The target, an AA1-like domain-containing protein from Xylariales: MRNSQAILKSLLLAATIAGTATALPANQTGIDEPEINAGWTFEAFSDGSCRINIHNAVGNINQPCTALPEQAFSYRFTSTTDPATGASFALNLFSSEGCQNRILTDDGKNGNCNTVLYESYNVVVS

The starting design, an 87-residue helical minibinder: GPTPEQIAEIERLVEIAEELIKQARRGVKRQRGADRARFRERLRKFEDFFDNVLAKFQNGEQTAAQLIRRLQLLVERLRKLIRAQAA

A model of the two together, with the target as the first chain:
Amino acid sequence: MRNSQAILKSLLLAATIAGTATALPANQTGIDEPEINAGWTFEAFSDGSCRINIHNAVGNINQPCTALPEQAFSYRFTSTTDPATGASFALNLFSSEGCQNRILTDDGKNGNCNTVLYESYNVVVS
Amino acid sequence: GPTPEQIAEIERLVEIAEELIKQARRGVKRQRGADRARFRERLRKFEDFFDNVLAKFQNGEQTAAQLIRRLQLLVERLRKLIRAQAA
């Protein structure tokens, strides 16, 4: 039996005391000279903790709408900005296989595991 | 922090998700063979997702708005799973 009510009561207490989440540092990369290209990486997972990989993609241009092979439950996305051109990338996640109903956009500035339900994605120049 | 409206919505969505999970568990028991195994694994993934998003919110890794959106998607997908069990 799940103890969601106990968890919820704890969340209410923490929420009333809660502080603001700390912003991550803006500058995560120092790779300006060896590689000038903007790039991105995307990993999709079938569990909520980025453990069971079901799809990987890497690129340096946009990615058209791509359906996952099954319902995805988490992801990691990273993107770098090309200092020579200023190009960067953003990930869009969608709740349908046809990239309808966008549920989030991720600029890839950190590669943390994100827990979210989705069925398709694209990557756009931003 | 979360607004009172966000807290109320989270409470509502958690209660709905818990009830839908109970319904889906009963739906798994009504299945046989490979179908039972398939539905059991799908449900386990949704239960894991539910636990993960609540834990991340509790740890300050997600905002209330993010949790609400993710719980809404979970509820939608649990309803879809239950409908598939009845088909």

In the starting model, the binder's second and third helices lay across target strands carrying Phe73, Ile103, Thr115 and Val116, with Leu117 in an adjoining loop. Polar target residues, including Glu70, Gln71 and Glu119, bordered this largely hydrophobic patch, and the target's N-terminal segment also touched the binder. All structures and binding outcomes here were computed, and none was measured. Each mutant was built on and compared with the best design so far, called the parent sequence.

K56R, in helix 2, was predicted to weaken binding. Lys56 had hydrogen-bonded to the target's Cys113 backbone and to Thr115, which it also rested against. Arginine keeps the charge but has a broader tip that may have fitted poorly, though the mutant gave no reliable model to check.

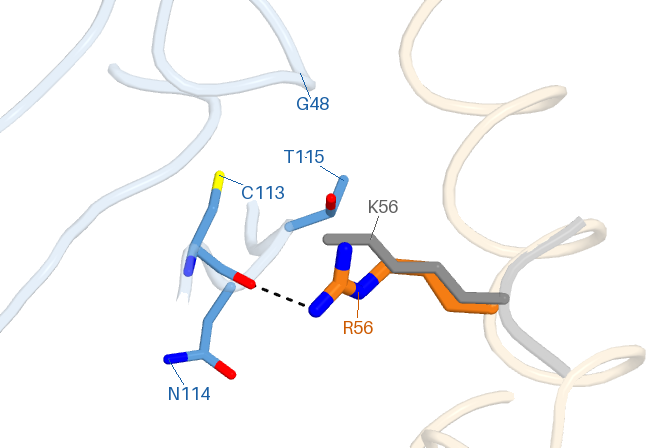
K56R near target Cys113 and Thr115, with the old side chain in gray, the new one in orange and target residues in blue. Dashes in these pictures mark polar contacts in a single prediction; the text goes by what most predictions agree on, which may be fewer bonds.

With F46Y, also in helix 2, predicted affinity increased. Phe46 had touched target Phe73 and Leu117. Tyrosine stayed against Phe73 and traded Leu117 for packing and a hydrogen bond with Gln71, suggesting that a ring with a polar tip suited the edge of the patch. The mutation was carried forward.

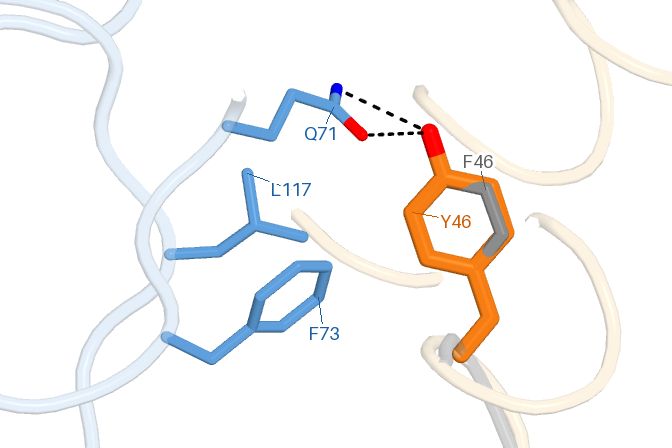
F46Y with target Gln71, Phe73 and Leu117, the old binder overlaid on the new pose.

Y46L+R77Y was expected to hurt. Leu46 touched target Phe73 and Leu117 but lost the hydrogen bond to Gln71. In helix 3, Tyr77 still bonded to the target's Ser95 backbone and lay against Gln71, Leu117 and Glu119, but could not replace arginine's salt bridge to Glu119. The binder also shifted, and either mutation could have been responsible.

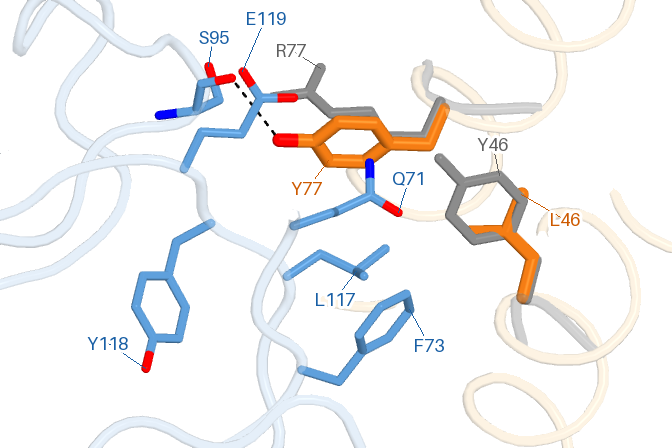
Y46L+R77Y with target Gln71, Phe73 and Glu119, the old binder overlaid on the new pose.

K45W was computed to be strongly unfavorable. Lys45, in helix 2, had paired with target Glu70 while leaning on Phe73. The mutant could not be placed with confidence, plausibly because tryptophan removed the charge and put a bulky ring where a flexible chain had been.

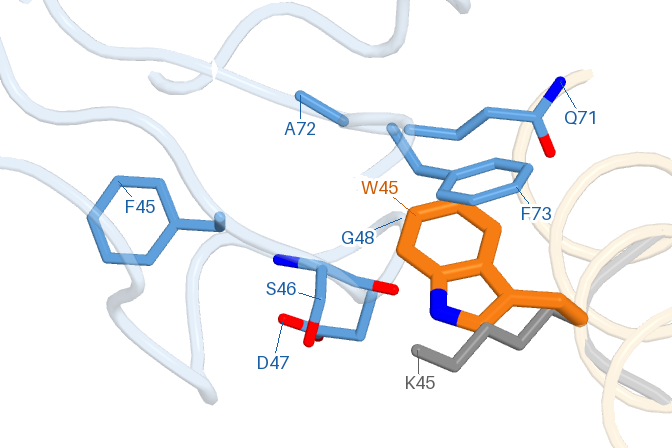
K45W laid onto the parent's pose, near target Ser46, Gln71 and Phe73.

Predicted affinity decreased sharply with L73G. The binder's Leu73, in helix 3, had rested on target Ser95 and Leu117, and no dependable complex emerged without it. Glycine removes that packing and tends to loosen a helix, losses that this parent sequence apparently could not absorb.

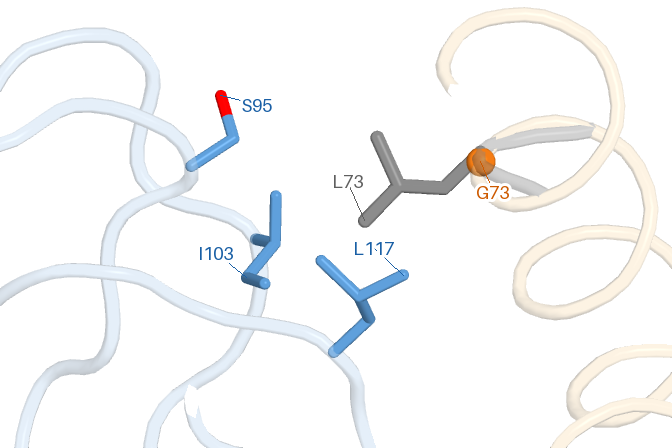
L73G laid onto the parent's pose, near target Ser95, Ile103 and Leu117.

The K56Y mutant was expected to be a much weaker binder. Lysine had lain along target Thr115 and reached the Cys113 backbone, whereas tyrosine's contacts remained uncertain. Together with K56R, this suggested that the position preferred a slender side chain, and that charge alone was not enough.

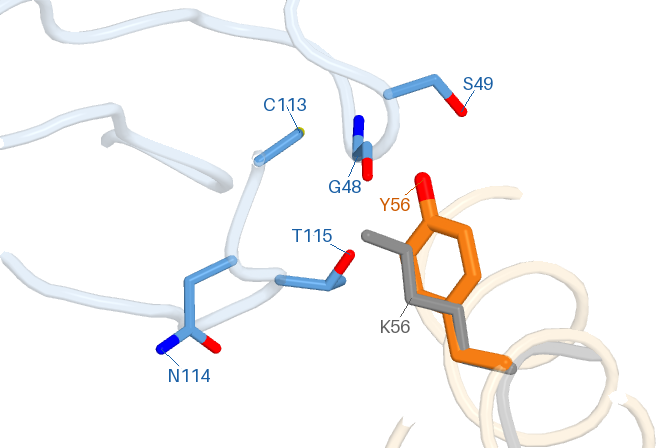
K56Y laid onto the parent's pose, near target Cys113, Asn114 and Thr115.

N52L+R69Q was predicted to strengthen binding. In helix 2, Leu52 gave up asparagine's hydrogen bond to target Ser49 but offered a nonpolar surface to the same neighbors, Gly48 and Thr115. In helix 3, Arg69 had lacked a steady partner in this parent, while Gln69 touched target Ile103 and bonded to its backbone. Elsewhere, binder Leu73 and Leu74 gained packing as Asp48, Val53 and Lys56 lost contacts. Both mutations were kept, though their contributions could not be separated.

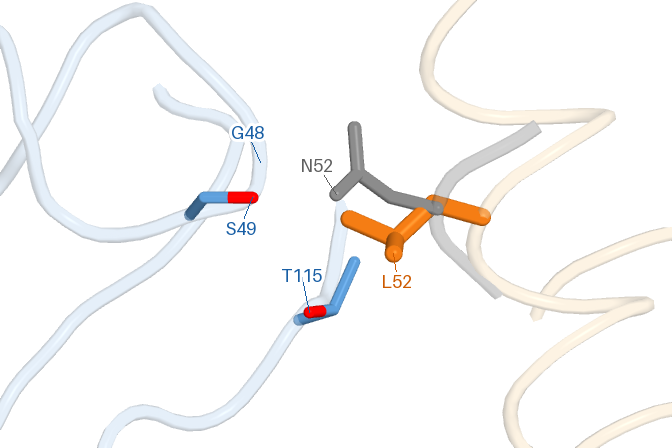
N52L beside target Gly48, Ser49 and Thr115.

Y46R brought a large decrease in predicted affinity. Tyrosine had fitted against target Gln71 and Phe73 and hydrogen-bonded to the former, and the mutant yielded no trustworthy arrangement. Arginine can also donate hydrogen bonds, so the aromatic ring probably mattered too.

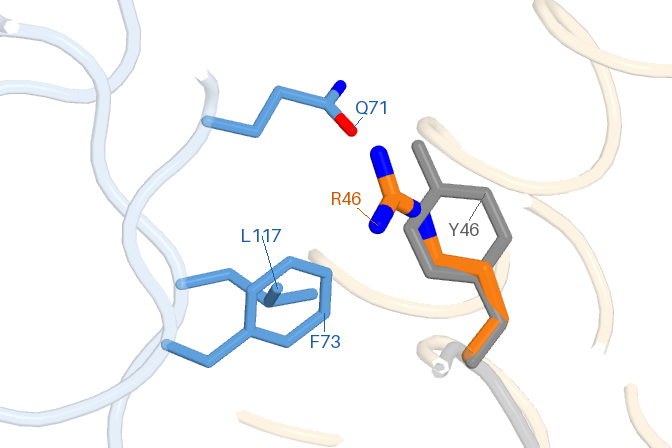
Y46R laid onto the parent's pose, near target Gln71, Phe73 and Leu117.

F49I+R77K was expected to hurt badly. Phe49, in helix 2, had covered target Phe73, Thr115, Val116 and Leu117, and Arg77 had paired with target Glu119. Isoleucine lacks the ring's broad face and lysine has less reach than arginine, but the mutations came together and left no reliable structure, so neither could be singled out.

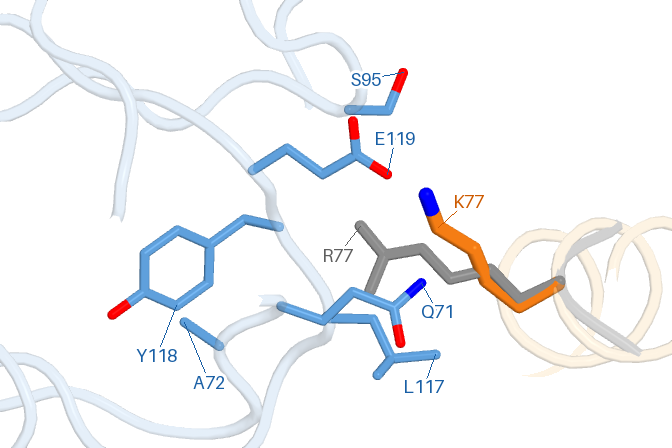
R77K laid onto the parent's pose, near target Ser95, Leu117 and Glu119.

Q62F, in the loop between helices 2 and 3, produced a large increase in predicted affinity. Glutamine and phenylalanine both merely grazed target Thr115, so the contacts did not explain the gain. Phe62 became part of the parent sequence.

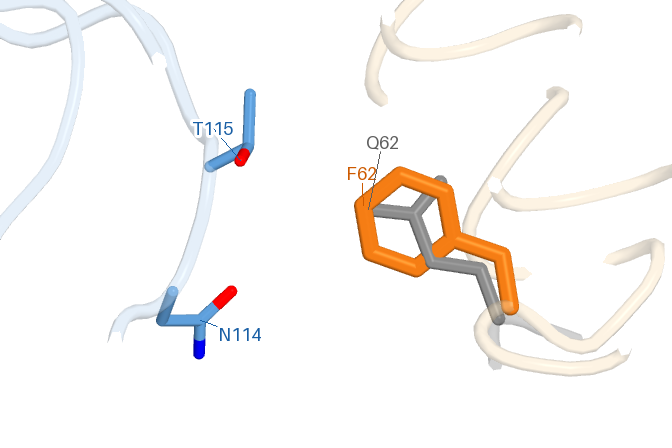
Q62F beside target Asn114 and Thr115.

L73Y was computed to be unfavorable. Leucine had touched only target Ile103 in this parent, while tyrosine also reached Ser95 and Leu117 and bonded to the Ser95 backbone. However, binder Gln69 lost its hydrogen bond to target Ile103, so making room for the ring may have cost more than the new contacts returned.

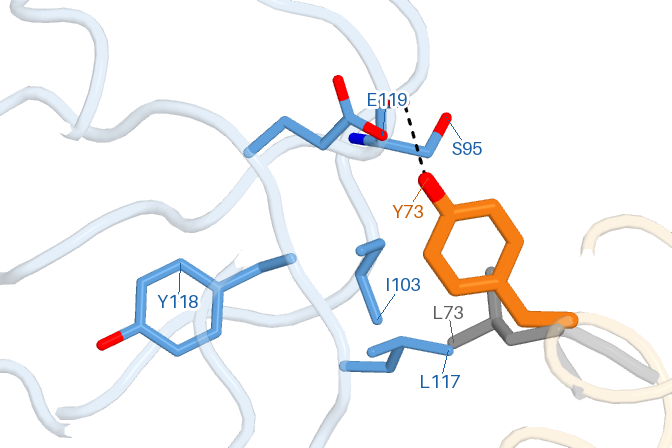
L73Y with target Ser95, Ile103 and Leu117, the old binder overlaid on the new pose.

F49L+L74V was predicted to weaken binding. Leu49 held on to target Phe73 and Leu117 but no longer reached Thr115 or Val116. Val74, in helix 3, lost leucine's contact with target Leu117, although binder Arg77 now touched that residue. The smaller side chains probably left the patch less well covered, and either could have contributed.

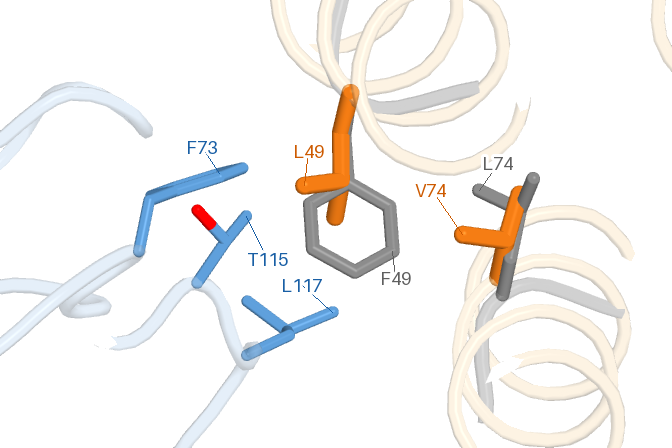
F49L+L74V with target Phe73, Thr115 and Leu117, the old binder overlaid on the new pose.

L52I left predicted affinity about the same. Isoleucine sat against target Gly48 and Thr115 as leucine had, with some contacts gained and lost elsewhere. Either branched hydrophobic shape seemed acceptable, and the parent sequence kept Leu52.

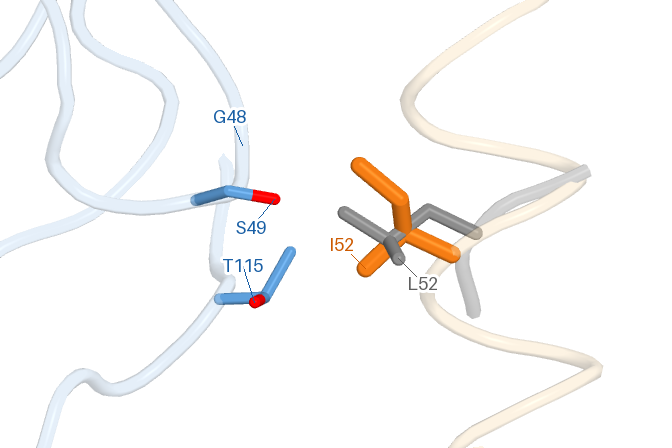
L52I beside target Gly48, Ser49 and Thr115.

The L74R mutant was expected to be a far weaker binder. Leu74 had met target Leu117, and with arginine there the binder had no convincing placement. A charged group beside that nonpolar side chain was a likely cause, since burying a charge without a partner is costly.

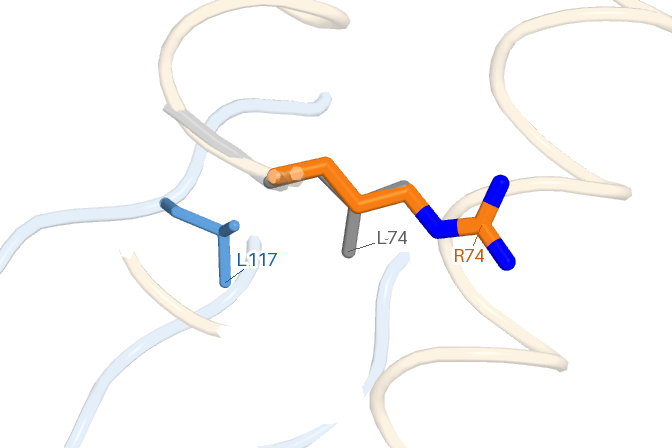
L74R laid onto the parent's pose, near target Leu117.

F49Y was computed to be roughly neutral and was not kept. Tyrosine covered the same target residues as phenylalanine: Phe73, Thr115, Val116 and Leu117. The ring appeared to be what counted, with the hydroxyl tolerated but adding no evident benefit.

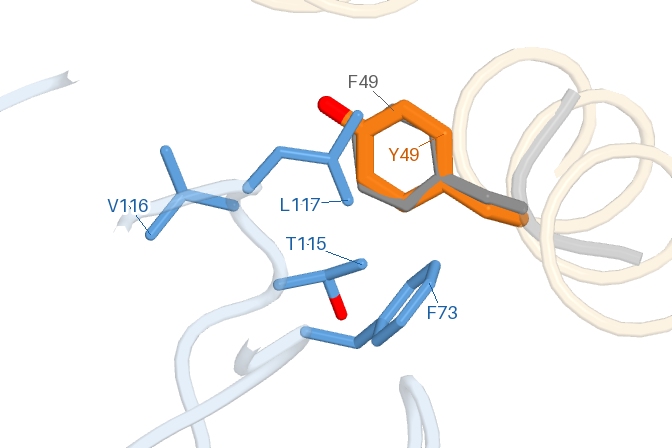
F49Y among target Phe73, Thr115, Val116 and Leu117.

Predicted affinity hardly moved with V75I. Neither side chain at this helix 3 position made lasting contact with the target, which was consistent with the outcome, although the binder's placement shifted. Val75 stayed.

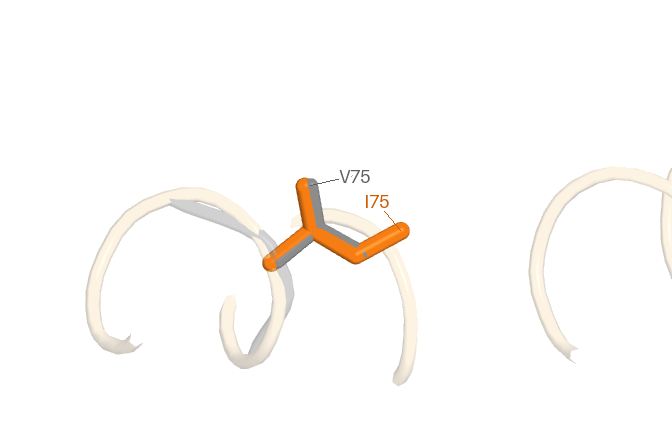
V75I with the old binder overlaid on the new pose and no target residue close enough to draw.

L73F was expected to hurt. The ring added target Ser95 and Leu117 to leucine's contact with Ile103, while binder Arg77 replaced Leu74 against Leu117. As with tyrosine, an aromatic side chain here touched more of the target but seemed to disturb its neighbors.

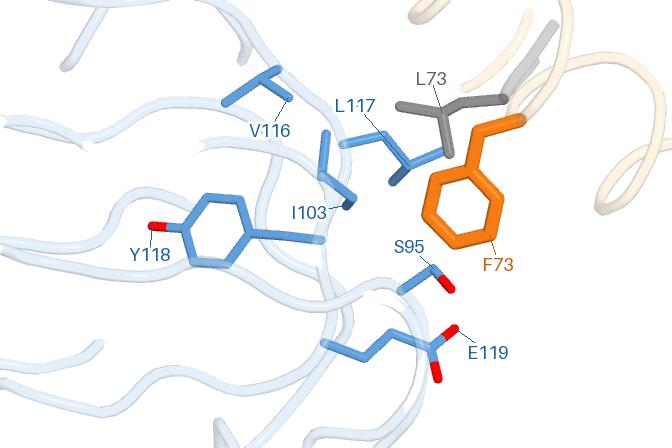
L73F beside target Ser95, Ile103 and Leu117.

L73I made little difference to predicted binding. Isoleucine kept the contact with target Ile103 and added Leu117, presumably fitting because it matches leucine in size. The parent sequence was unchanged.

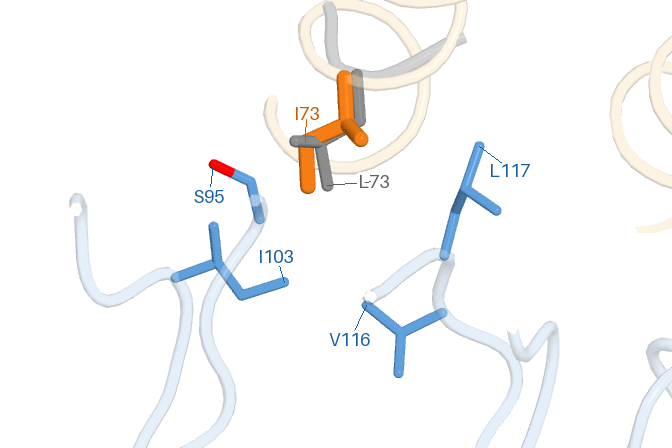
L73I beside target Ser95, Ile103 and Leu117.

L73G, repeated on the current parent sequence, was computed to be about neutral and was not adopted. Glycine lost the packing on target Ile103 and only brushed Leu117, and binder Gln69 lost its hydrogen bond to Ile103. The same mutation had been predicted to hurt greatly before N52L+R69Q and Q62F, so those changes may have made the interface less dependent on Leu73.

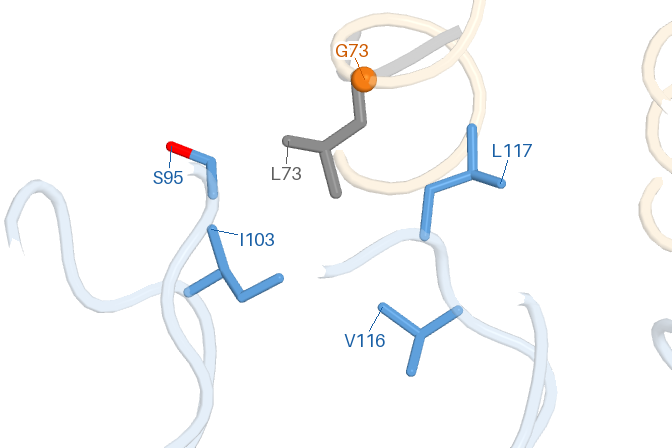
L73G beside target Ser95, Ile103 and Leu117.

The best design overall carried F46Y+N52L+Q62F+R69Q and was predicted to bind far more strongly than the start: GPTPEQIAEIERLVEIAEELIKQARRGVKRQRGADRARFRERLRKYEDFFDLVLAKFQNGEFTAAQLIQRLQLLVERLRKLIRAQAA

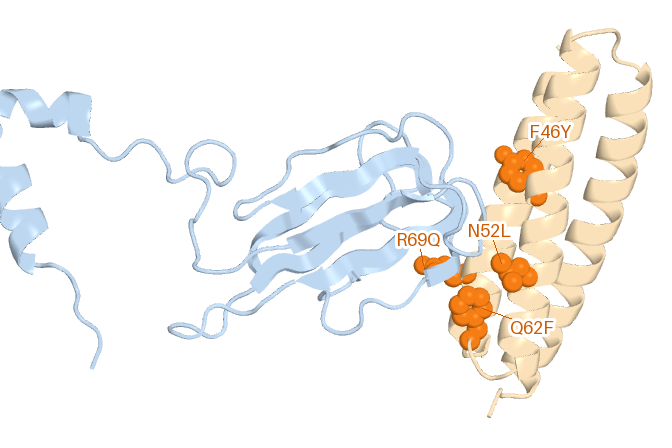
The final complex, with the target in pale blue, the binder in pale orange and side chains that differ from the start as orange spheres.

For this target, the predictions favored a hydrophobic center with well-matched polar edges. At the center, binder position 49 did best with phenylalanine or tyrosine over target Phe73 and Thr115 through Leu117, supported by leucine or isoleucine at 52 and leucine at 74. At the edges, binder Tyr46 bonded to target Gln71, binder Lys45 and Arg77 paired with target Glu70 and Glu119, and binder Lys56 lay along target Thr115. The binder's Gln69 and its unvaried Arg70 reached the target backbone at Ile103 and Thr115. Phenylalanine at loop position 62 was strongly favored, for reasons that remained unclear.

The predictions argued against tryptophan at binder position 45, arginine at 46 or 74, and arginine or tyrosine at 56. Paired mutations that removed the ring at 46 or 49 also fared poorly. Position 73 was best left as leucine or isoleucine, since aromatic rings were disfavored despite their extra contacts, and glycine was tolerated only after the design had improved elsewhere.